Scientist: The target is the bacterial addiction module toxin RelE: MLASLSLICYNSSTVWQIEFYRDKNGREPLTAFLNGFPFKTRARVVKLIDLLAAYGVLLKEPYTRQIKGKIRELRIKDNLGQVRVLYFTFTGRRIVLLHGFLKKTDKTPGREIALAEKRMKDFIERYGGKS

The starting minibinder is: MFNSPLSAFRRLQVSVIRDMLKDMLEKAKKKGASQKVIETLEELIEFAGMQTEEGLRKMKDLLINFKDEEIEKGAKEVLKFLEKVL

The predicted pose of the binder on its target:
């Protein structure tokens, strides 16, 4: 039994679709970032992304936090430090993961937020057309 | 195409599985596990490396039928993780 995650809240019929941001050249910066970690760290990231897919906008502190406007932060604690993934929710029950970084302090640096905002804008311009 | 590419998140999940299997293989070699165990782990790693739906199904089939006490716990954990990807 997975008591810490409470199986009574598990609802696969409301699963959000997880998308990794792709730049105009088809590159996936988050994939590249995560591939630089040991598999145990990547497994912890996967666990939290699974949780995010299951709960979407309902996933709150301590797992996620609003950062600025639509940008939210998924927080993964690890032995190598605190892994952060900046994301936003998009129409059609879609969660778009924009940017990952390793944080050694409590504050999210402005440069990380700015990069996520740029990627969100790019995503919306390319995929947010008439919808 | 019958071997459609996986989404980015599924590719990440499979990459974790592949490295779990590599870790299991290294530990099995260190313990002097049977050649059957070594070859099975090598085959699983190959299927994970395909990064395709077909590879995932082949991994599942092999893991379900794999009854080796030397790595049974690790194999069960891999299968549990794989079921979330499927």
């Amino acid at each position: 039994m997975l008591a810490s995650l409470s199986l009574i809240c598990y609802n696969s019929s409301t699963v959000w679709q997880i998308e990794f941001y792709r730049d105009k050249n088809g590159r996936e910066p988050l994939t590249a970032f995560l591939n630089g970690f040991p598999f145990k760290t990547r497994a912890r990231v996967v666990k939290l992304i699974d949780l995010l897919a299951a709960y979407g906008v309902l996933l709150k502190e301590p797992y996620t936090r609003q950062i600025k406007g639509k940008i939210r932060e998924l927080r993964i604690k690890d032995n190598l430090g605190q892994v952060r993934v900046l994301y936003f929710t998009f129409t059609g029950r879609r969660i778009v993961l924009l940017h990952g970084f390793l944080k050694k302090t409590d504050k999210t640096p402005g440069r990380e937020i700015a990069l996520a905002e740029k990627r969100m804008k790019d995503f919306i311009e390319r995929y947010g057309g008439k919808s | 195409m019958f071997n459609s590419p996986l989404s980015a998140f599924r590719r990440l999940q499979v990459s974790v599985i592949r490295d779990m299997l590599k870790d299991m293989l290294e530990k099995a070699k260190k313990k002097g596990a049977s050649q059957k165990v070594i070859e099975t782990l090598e085959e699983l790693i190959e299927f994970a490396g395909m990064q395709t739906e077909e590879g995932l199904r082949k991994m599942k089939d092999l893991l379900i039928n794999f009854k080796d006490e030397e790595i049974e716990k690790g194999a069960k954990e891999v299968l549990k993780f794989l079921e979330k990807v499927l």

Colleague: All structures and binding changes discussed here are computational predictions, not laboratory measurements.

Scientist: What does F9V/R11M/Q13R do to the binder?

Colleague: Binder F9 lies against target I18, F20, V46, I49 and D50, R11 forms a salt bridge with target E28, and Q13 touches target V46. This step is predicted to impair binding. R13 gains a salt bridge to target D50, but M11 loses contact and the smaller V9 reaches only target I18 and F20. The losses probably outweigh the gain.

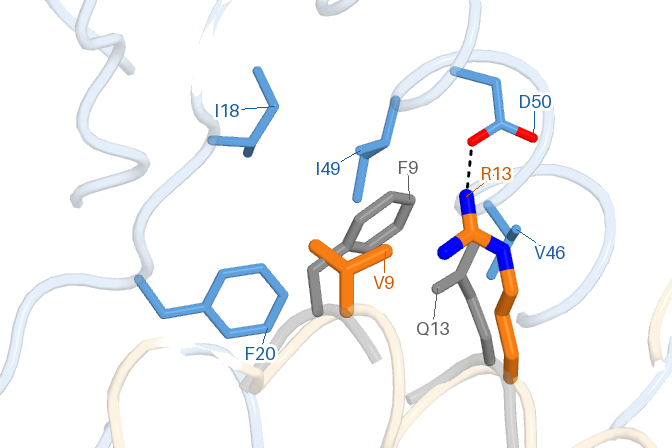
Binder F9V and Q13R beside target I18, F20 and D50, with old side chains gray, new ones orange and target residues blue. In every panel, a dashed line is a polar contact in that particular model; a bond that most other predictions lack is treated as absent in the text.

Scientist: From the start again, what about R11F/D23S/K84R?

Colleague: R11 pairs with target E28, D23 rests on target F39, and K84 grazes target D50. The variant is a much poorer predicted binder. It cannot be placed reliably, so no contacts explain why.

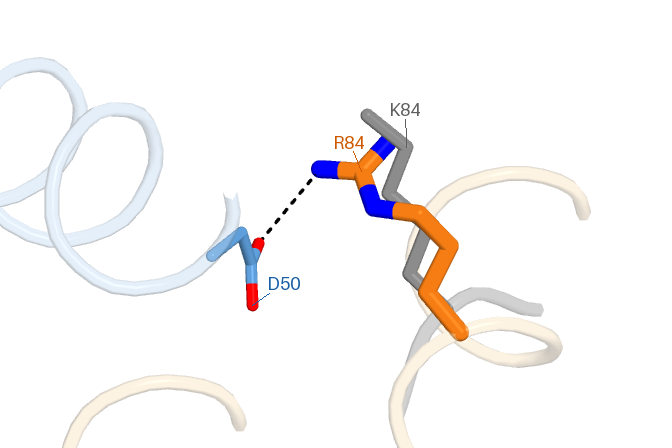
Binder K84R near target D50.

Scientist: And Q13K/T40S?

Colleague: Q13 touches target V46, while binder T40 has no lasting contact. The pair is predicted to improve binding and becomes the running best. K13 still meets target V46 and adds a salt bridge to target D50. That charge pairing is the likely benefit, though neither replacement is tested alone.

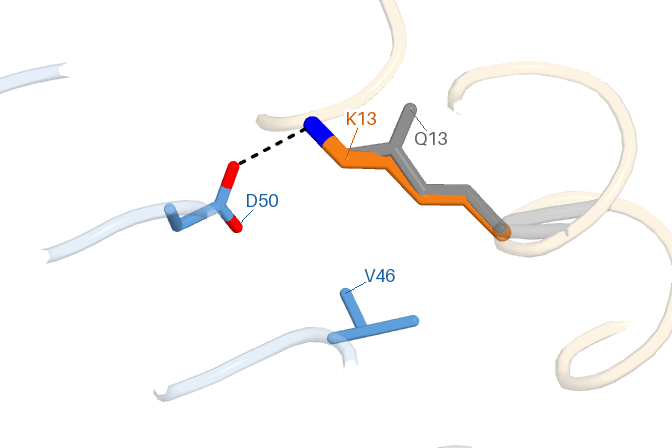
Binder Q13K beside target V46 and D50.

Scientist: Building on that, how does K13R/K84Y fare?

Colleague: K13 contacts target V46 and D50, and K84 skims the latter. This design is predicted to bind more weakly. R13 keeps the salt bridge, Y84 settles against target D50, and binder F81 reaches target K47, but binder F9 loses target D50. Two bulkier side chains may disturb the local fit.

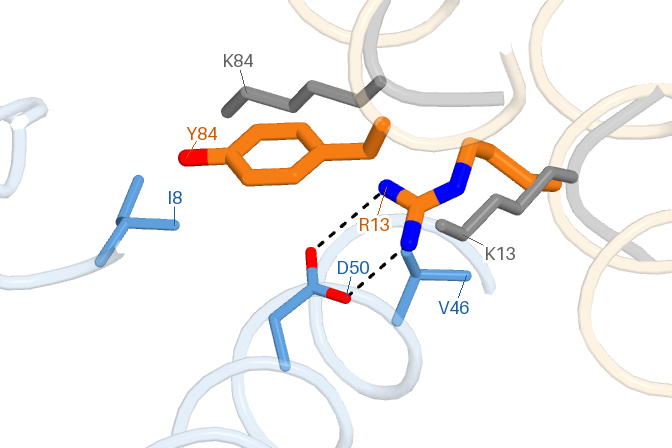
Binder K13R and K84Y near target V46 and D50.

Scientist: What happens with R11E/L12N/D23T?

Colleague: L12 sits among target L34, R42 and V46, with R11 on target E28 and D23 on target F39. The step is predicted to diminish binding sharply. E11 loses the salt bridge, T23 only brushes target F39, and N12 instead meets target F20 and hydrogen bonds to target T31. A polar amide probably substitutes poorly for leucine's nonpolar packing.

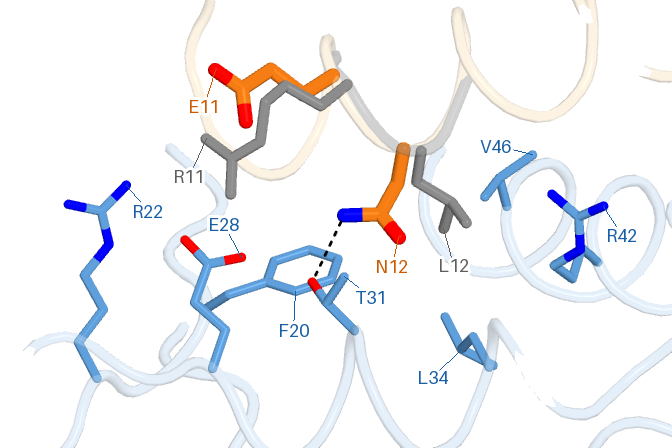
Binder L12N and R11E amid target F20, E28, T31 and L34.

Scientist: How about A8W/F9S/D23L?

Colleague: A8 touches target F20, F9 covers the patch around target I18, and D23 meets target F39. This variant underperforms badly in silico, with no dependable binding geometry. Crowding by tryptophan and loss of the phenyl ring are plausible causes, but only guesses.

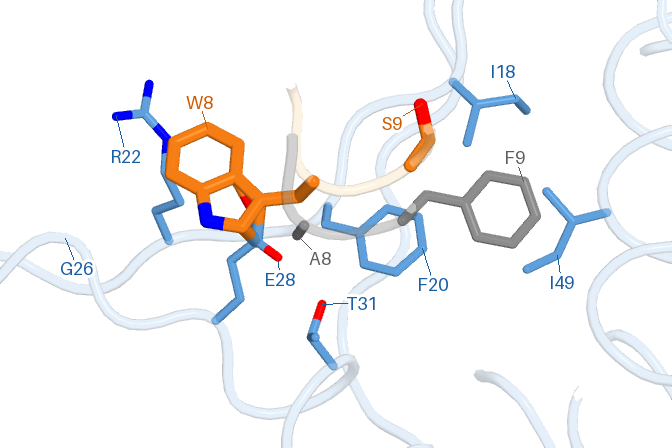
Binder A8W and F9S near target I18, F20 and I49.

Scientist: What comes of R11Y/S15T/F81E?

Colleague: R11 bridges to target E28, S15 hydrogen bonds to target R42, and F81 leans on target V46. The result is predicted to bind far more weakly. Y11 moves to target T31, T15 still bonds to target R42, E81 loses contact, and binder L12 slips off target R42. The missing salt bridge and looser packing may both matter.

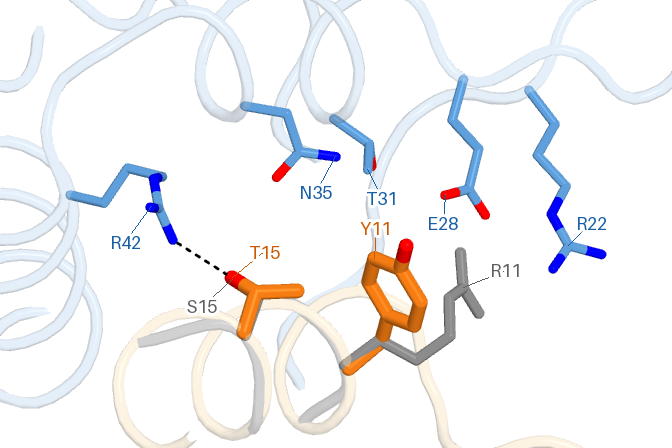
Binder R11Y and S15T beside target E28, T31 and R42.

Scientist: And T52S/F81E?

Colleague: Binder T52 is a loop residue with no stable target contact, and F81 touches target V46. Predicted binding is essentially unchanged, so the running best stays. Neither new residue engages the target. F81 therefore looks dispensable, which points to R11Y, S15T or both in the previous step.

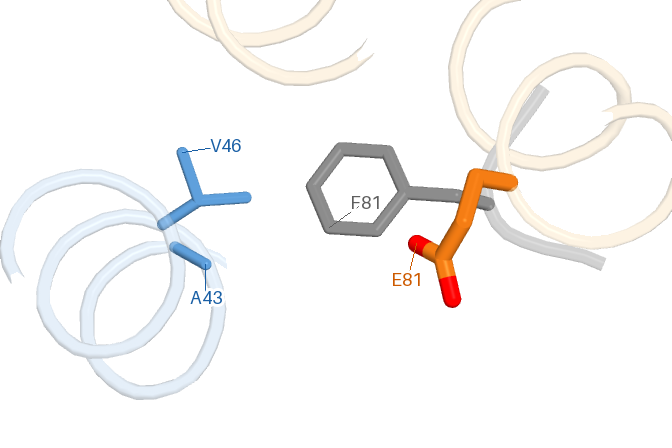
Binder F81E near target A43 and V46.

Scientist: What does S4G/K13H do?

Colleague: Binder S4 has no regular partner, while K13 pairs with target D50. The variant is a poorer predicted binder. H13 offers that aspartate only a hydrogen bond, probably because histidine is mostly uncharged. Although binder F81 gains target K47, F9 loses target V46 and L12 loses target R42.

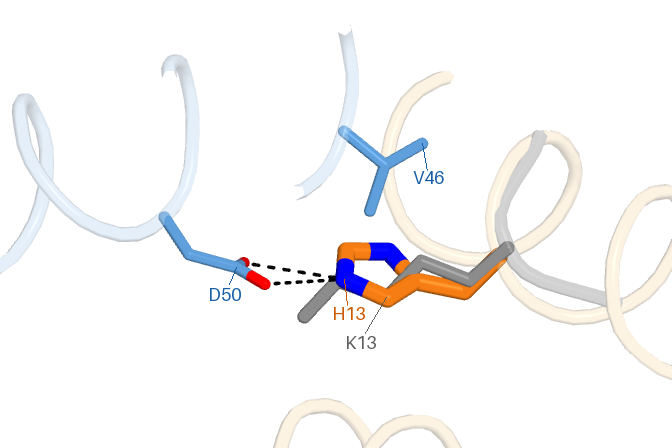
Binder K13H beside target V46 and D50.

Scientist: How does M20T/K84P compare?

Colleague: M20 rests against target F39, and K84 lightly touches target D50. These replacements are predicted to impair binding. The shorter T20 hardly reaches target F39, binder D23 loses it too, and P84 makes no steady contact. Uncovering that ring may be costly, and proline could also distort the binder's fourth helix.

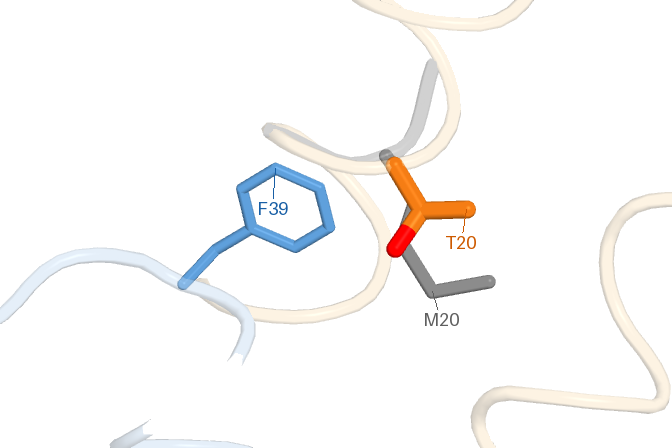
Binder M20T beside target F39.

Scientist: What about V16R/K84L?

Colleague: V16 nestles against target R42 and A43, while K84 just reaches target D50. The design is a far poorer predicted binder, and its placement is uncertain. A long, positive side chain beside target R42 might clash or repel, but no contacts confirm this.

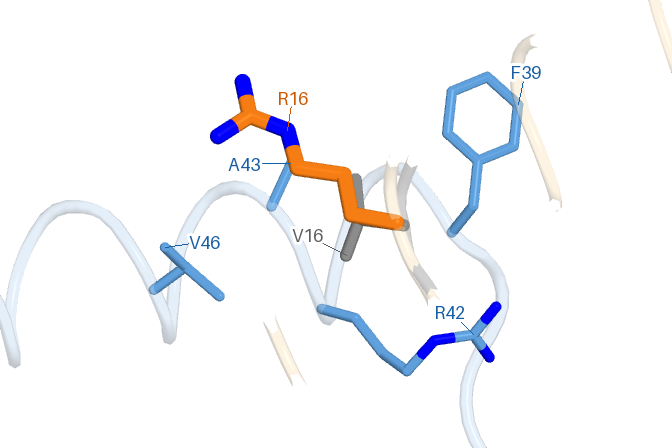
Binder V16R near target F39, R42 and A43.

Scientist: And A8S/D19E/F81M?

Colleague: A8 meets target F20, F81 meets target V46, and D19 touches target F39 while pairing with target R42. This step underperforms in silico. S8 adds a hydrogen bond to target E28, but M81 loses contact and E19 loses the salt bridge. Glutamate keeps the charge, so its extra length may misplace it.

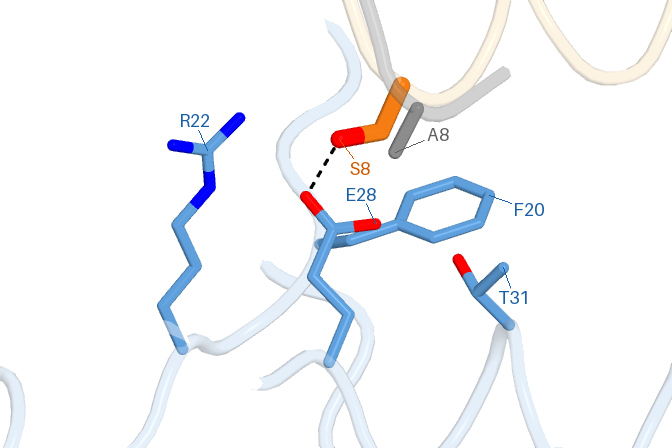
Binder A8S beside target F20 and E28.

Scientist: What follows from R11H/K13Q/M20R?

Colleague: R11 and K13 form salt bridges with target E28 and D50, and M20 covers target F39. The combination is predicted to impair binding severely. R20 still touches the ring, but H11 disengages and Q13 only hydrogen bonds to target D50. Losing both charge pairs is a likely cause.

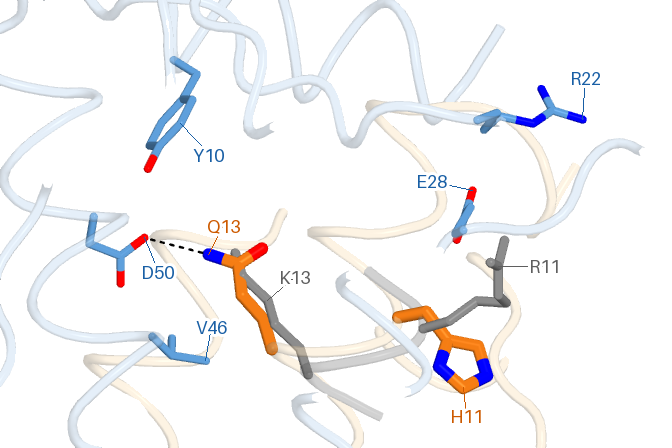
Binder K13Q and R11H near target E28, V46 and D50.

Scientist: How does L12F/F81I/V85A fare?

Colleague: L12 contacts target L34, R42 and V46, F81 touches target V46, and binder V85 has no steady partner. This design is predicted to bind more tightly and becomes the running best. F12 keeps leucine's partners and adds target F20, while I81 only skims the target. Binder K84 settles on target D50, S15 loses its hydrogen bond, and K27 approaches the like-charged target K40. The larger ring plausibly fills the nonpolar patch better, though its effect is not isolated.

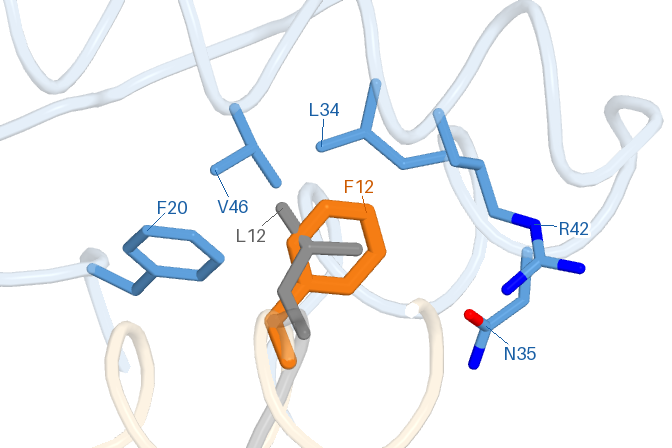
Binder L12F among target F20, L34, R42 and V46.

Scientist: From there, what does F9E/D19L/D23R do?

Colleague: F9 covers the patch around target I18, D19 pairs with target R42, and both aspartates touch target F39. The step is predicted to diminish binding. L19 and R23 stay on that ring, but the salt bridge goes. E9 loses target V46 and brings negative charge near target D50. Extra packing by binder A8, F12 and V16 apparently cannot compensate.

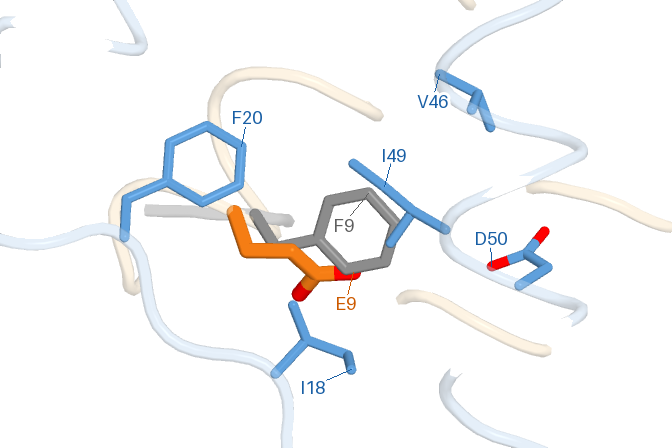
Binder F9E amid target I18, F20, I49 and D50.

Scientist: What about F12L/K13E/I81Y?

Colleague: F12 spans target F20, L34, R42 and V46, K13 pairs with target D50, and I81 brushes target A43 and V46. The variant is predicted to bind much more weakly. The binder shifts, L12 loses target F20, E13 loses the salt bridge, and Y81 makes little contact, although S15 bonds to target R42 again. Charge reversal probably compounds the lost packing.

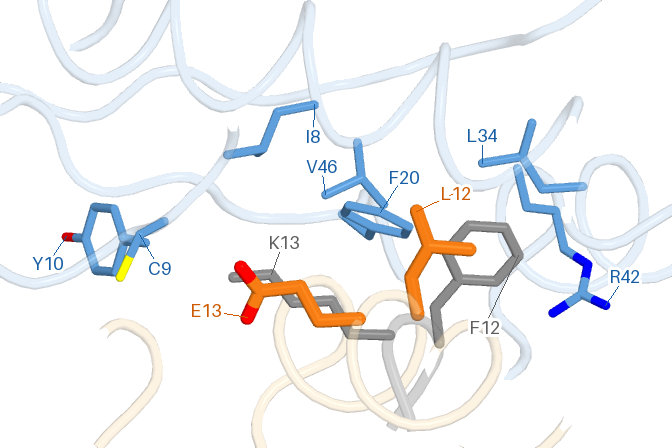
Binder F12L and K13E near target F20, L34, R42 and V46.

Scientist: And D19H/M20Y/E77V?

Colleague: D19 and M20 rest on target F39, D19 also bridges to target R42, and binder E77 has no lasting contact. This is a poorer predicted binder. Both new rings touch target F39, but the salt bridge disappears. Binder F12 and V16 gain contacts, yet F9 loses target V46, F12 loses target F20, and D23 loses target F39. The lost charge pair and rearranged packing may share the blame.

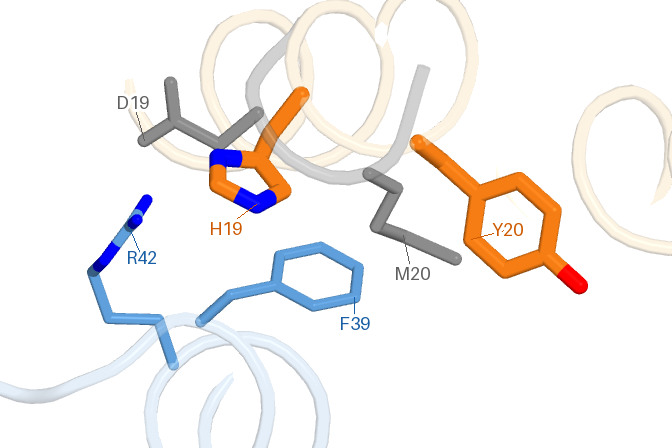
Binder D19H and M20Y beside target F39 and R42.

Scientist: What happens with R57L/I71V?

Colleague: Neither binder R57, in the third helix, nor I71, in a loop, consistently touches the target. Predicted binding stays about level, and the running best is kept. The new residues also make no steady contact, which probably explains it.

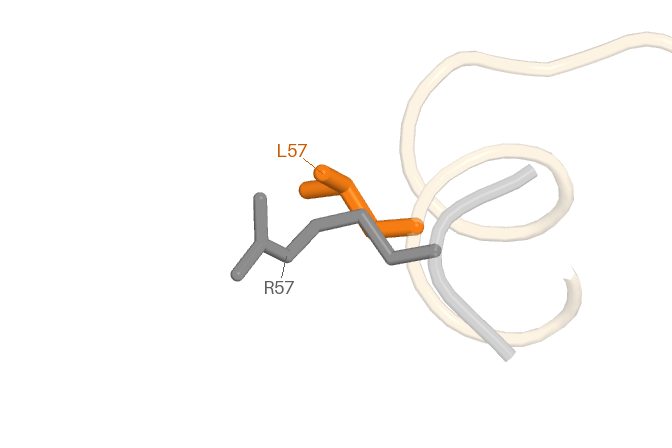
Binder R57L, with no target residue close enough to draw.

Scientist: Which design is best overall?

Colleague: The one carrying L12F/Q13K/T40S/F81I/V85A, a better predicted binder than the start, with a confidently modelled interface: MFNSPLSAFRRFKVSVIRDMLKDMLEKAKKKGASQKVIESLEELIEFAGMQTEEGLRKMKDLLINFKDEEIEKGAKEVLKILEKAL

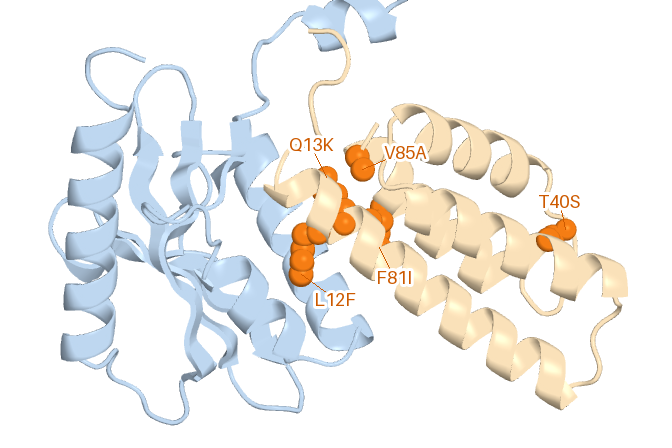
The final complex, with the target pale blue, the binder pale orange and side chains that differ from the start as orange spheres.

Scientist: So what does this target want from a binder?

Colleague: The predictions favor an interface carried by the binder's first helix. Phenylalanines at 9 and 12 cover the nonpolar surface formed by target I18, F20, L34, V46 and I49, flanked by compact binder A8 and V16. Binder M20 and D23 cover target F39. Around this core, binder R11, K13 and D19 form salt bridges with target E28, D50 and R42, respectively.

The predictions disfavor designs that break those charge pairs, put small or polar residues at binder 9 or 12, or add bulk at 8 or 16. Binder positions 52, 57, 71 and 81 appear more tolerant. Because the replacements come in groups, each single-position preference remains an inference.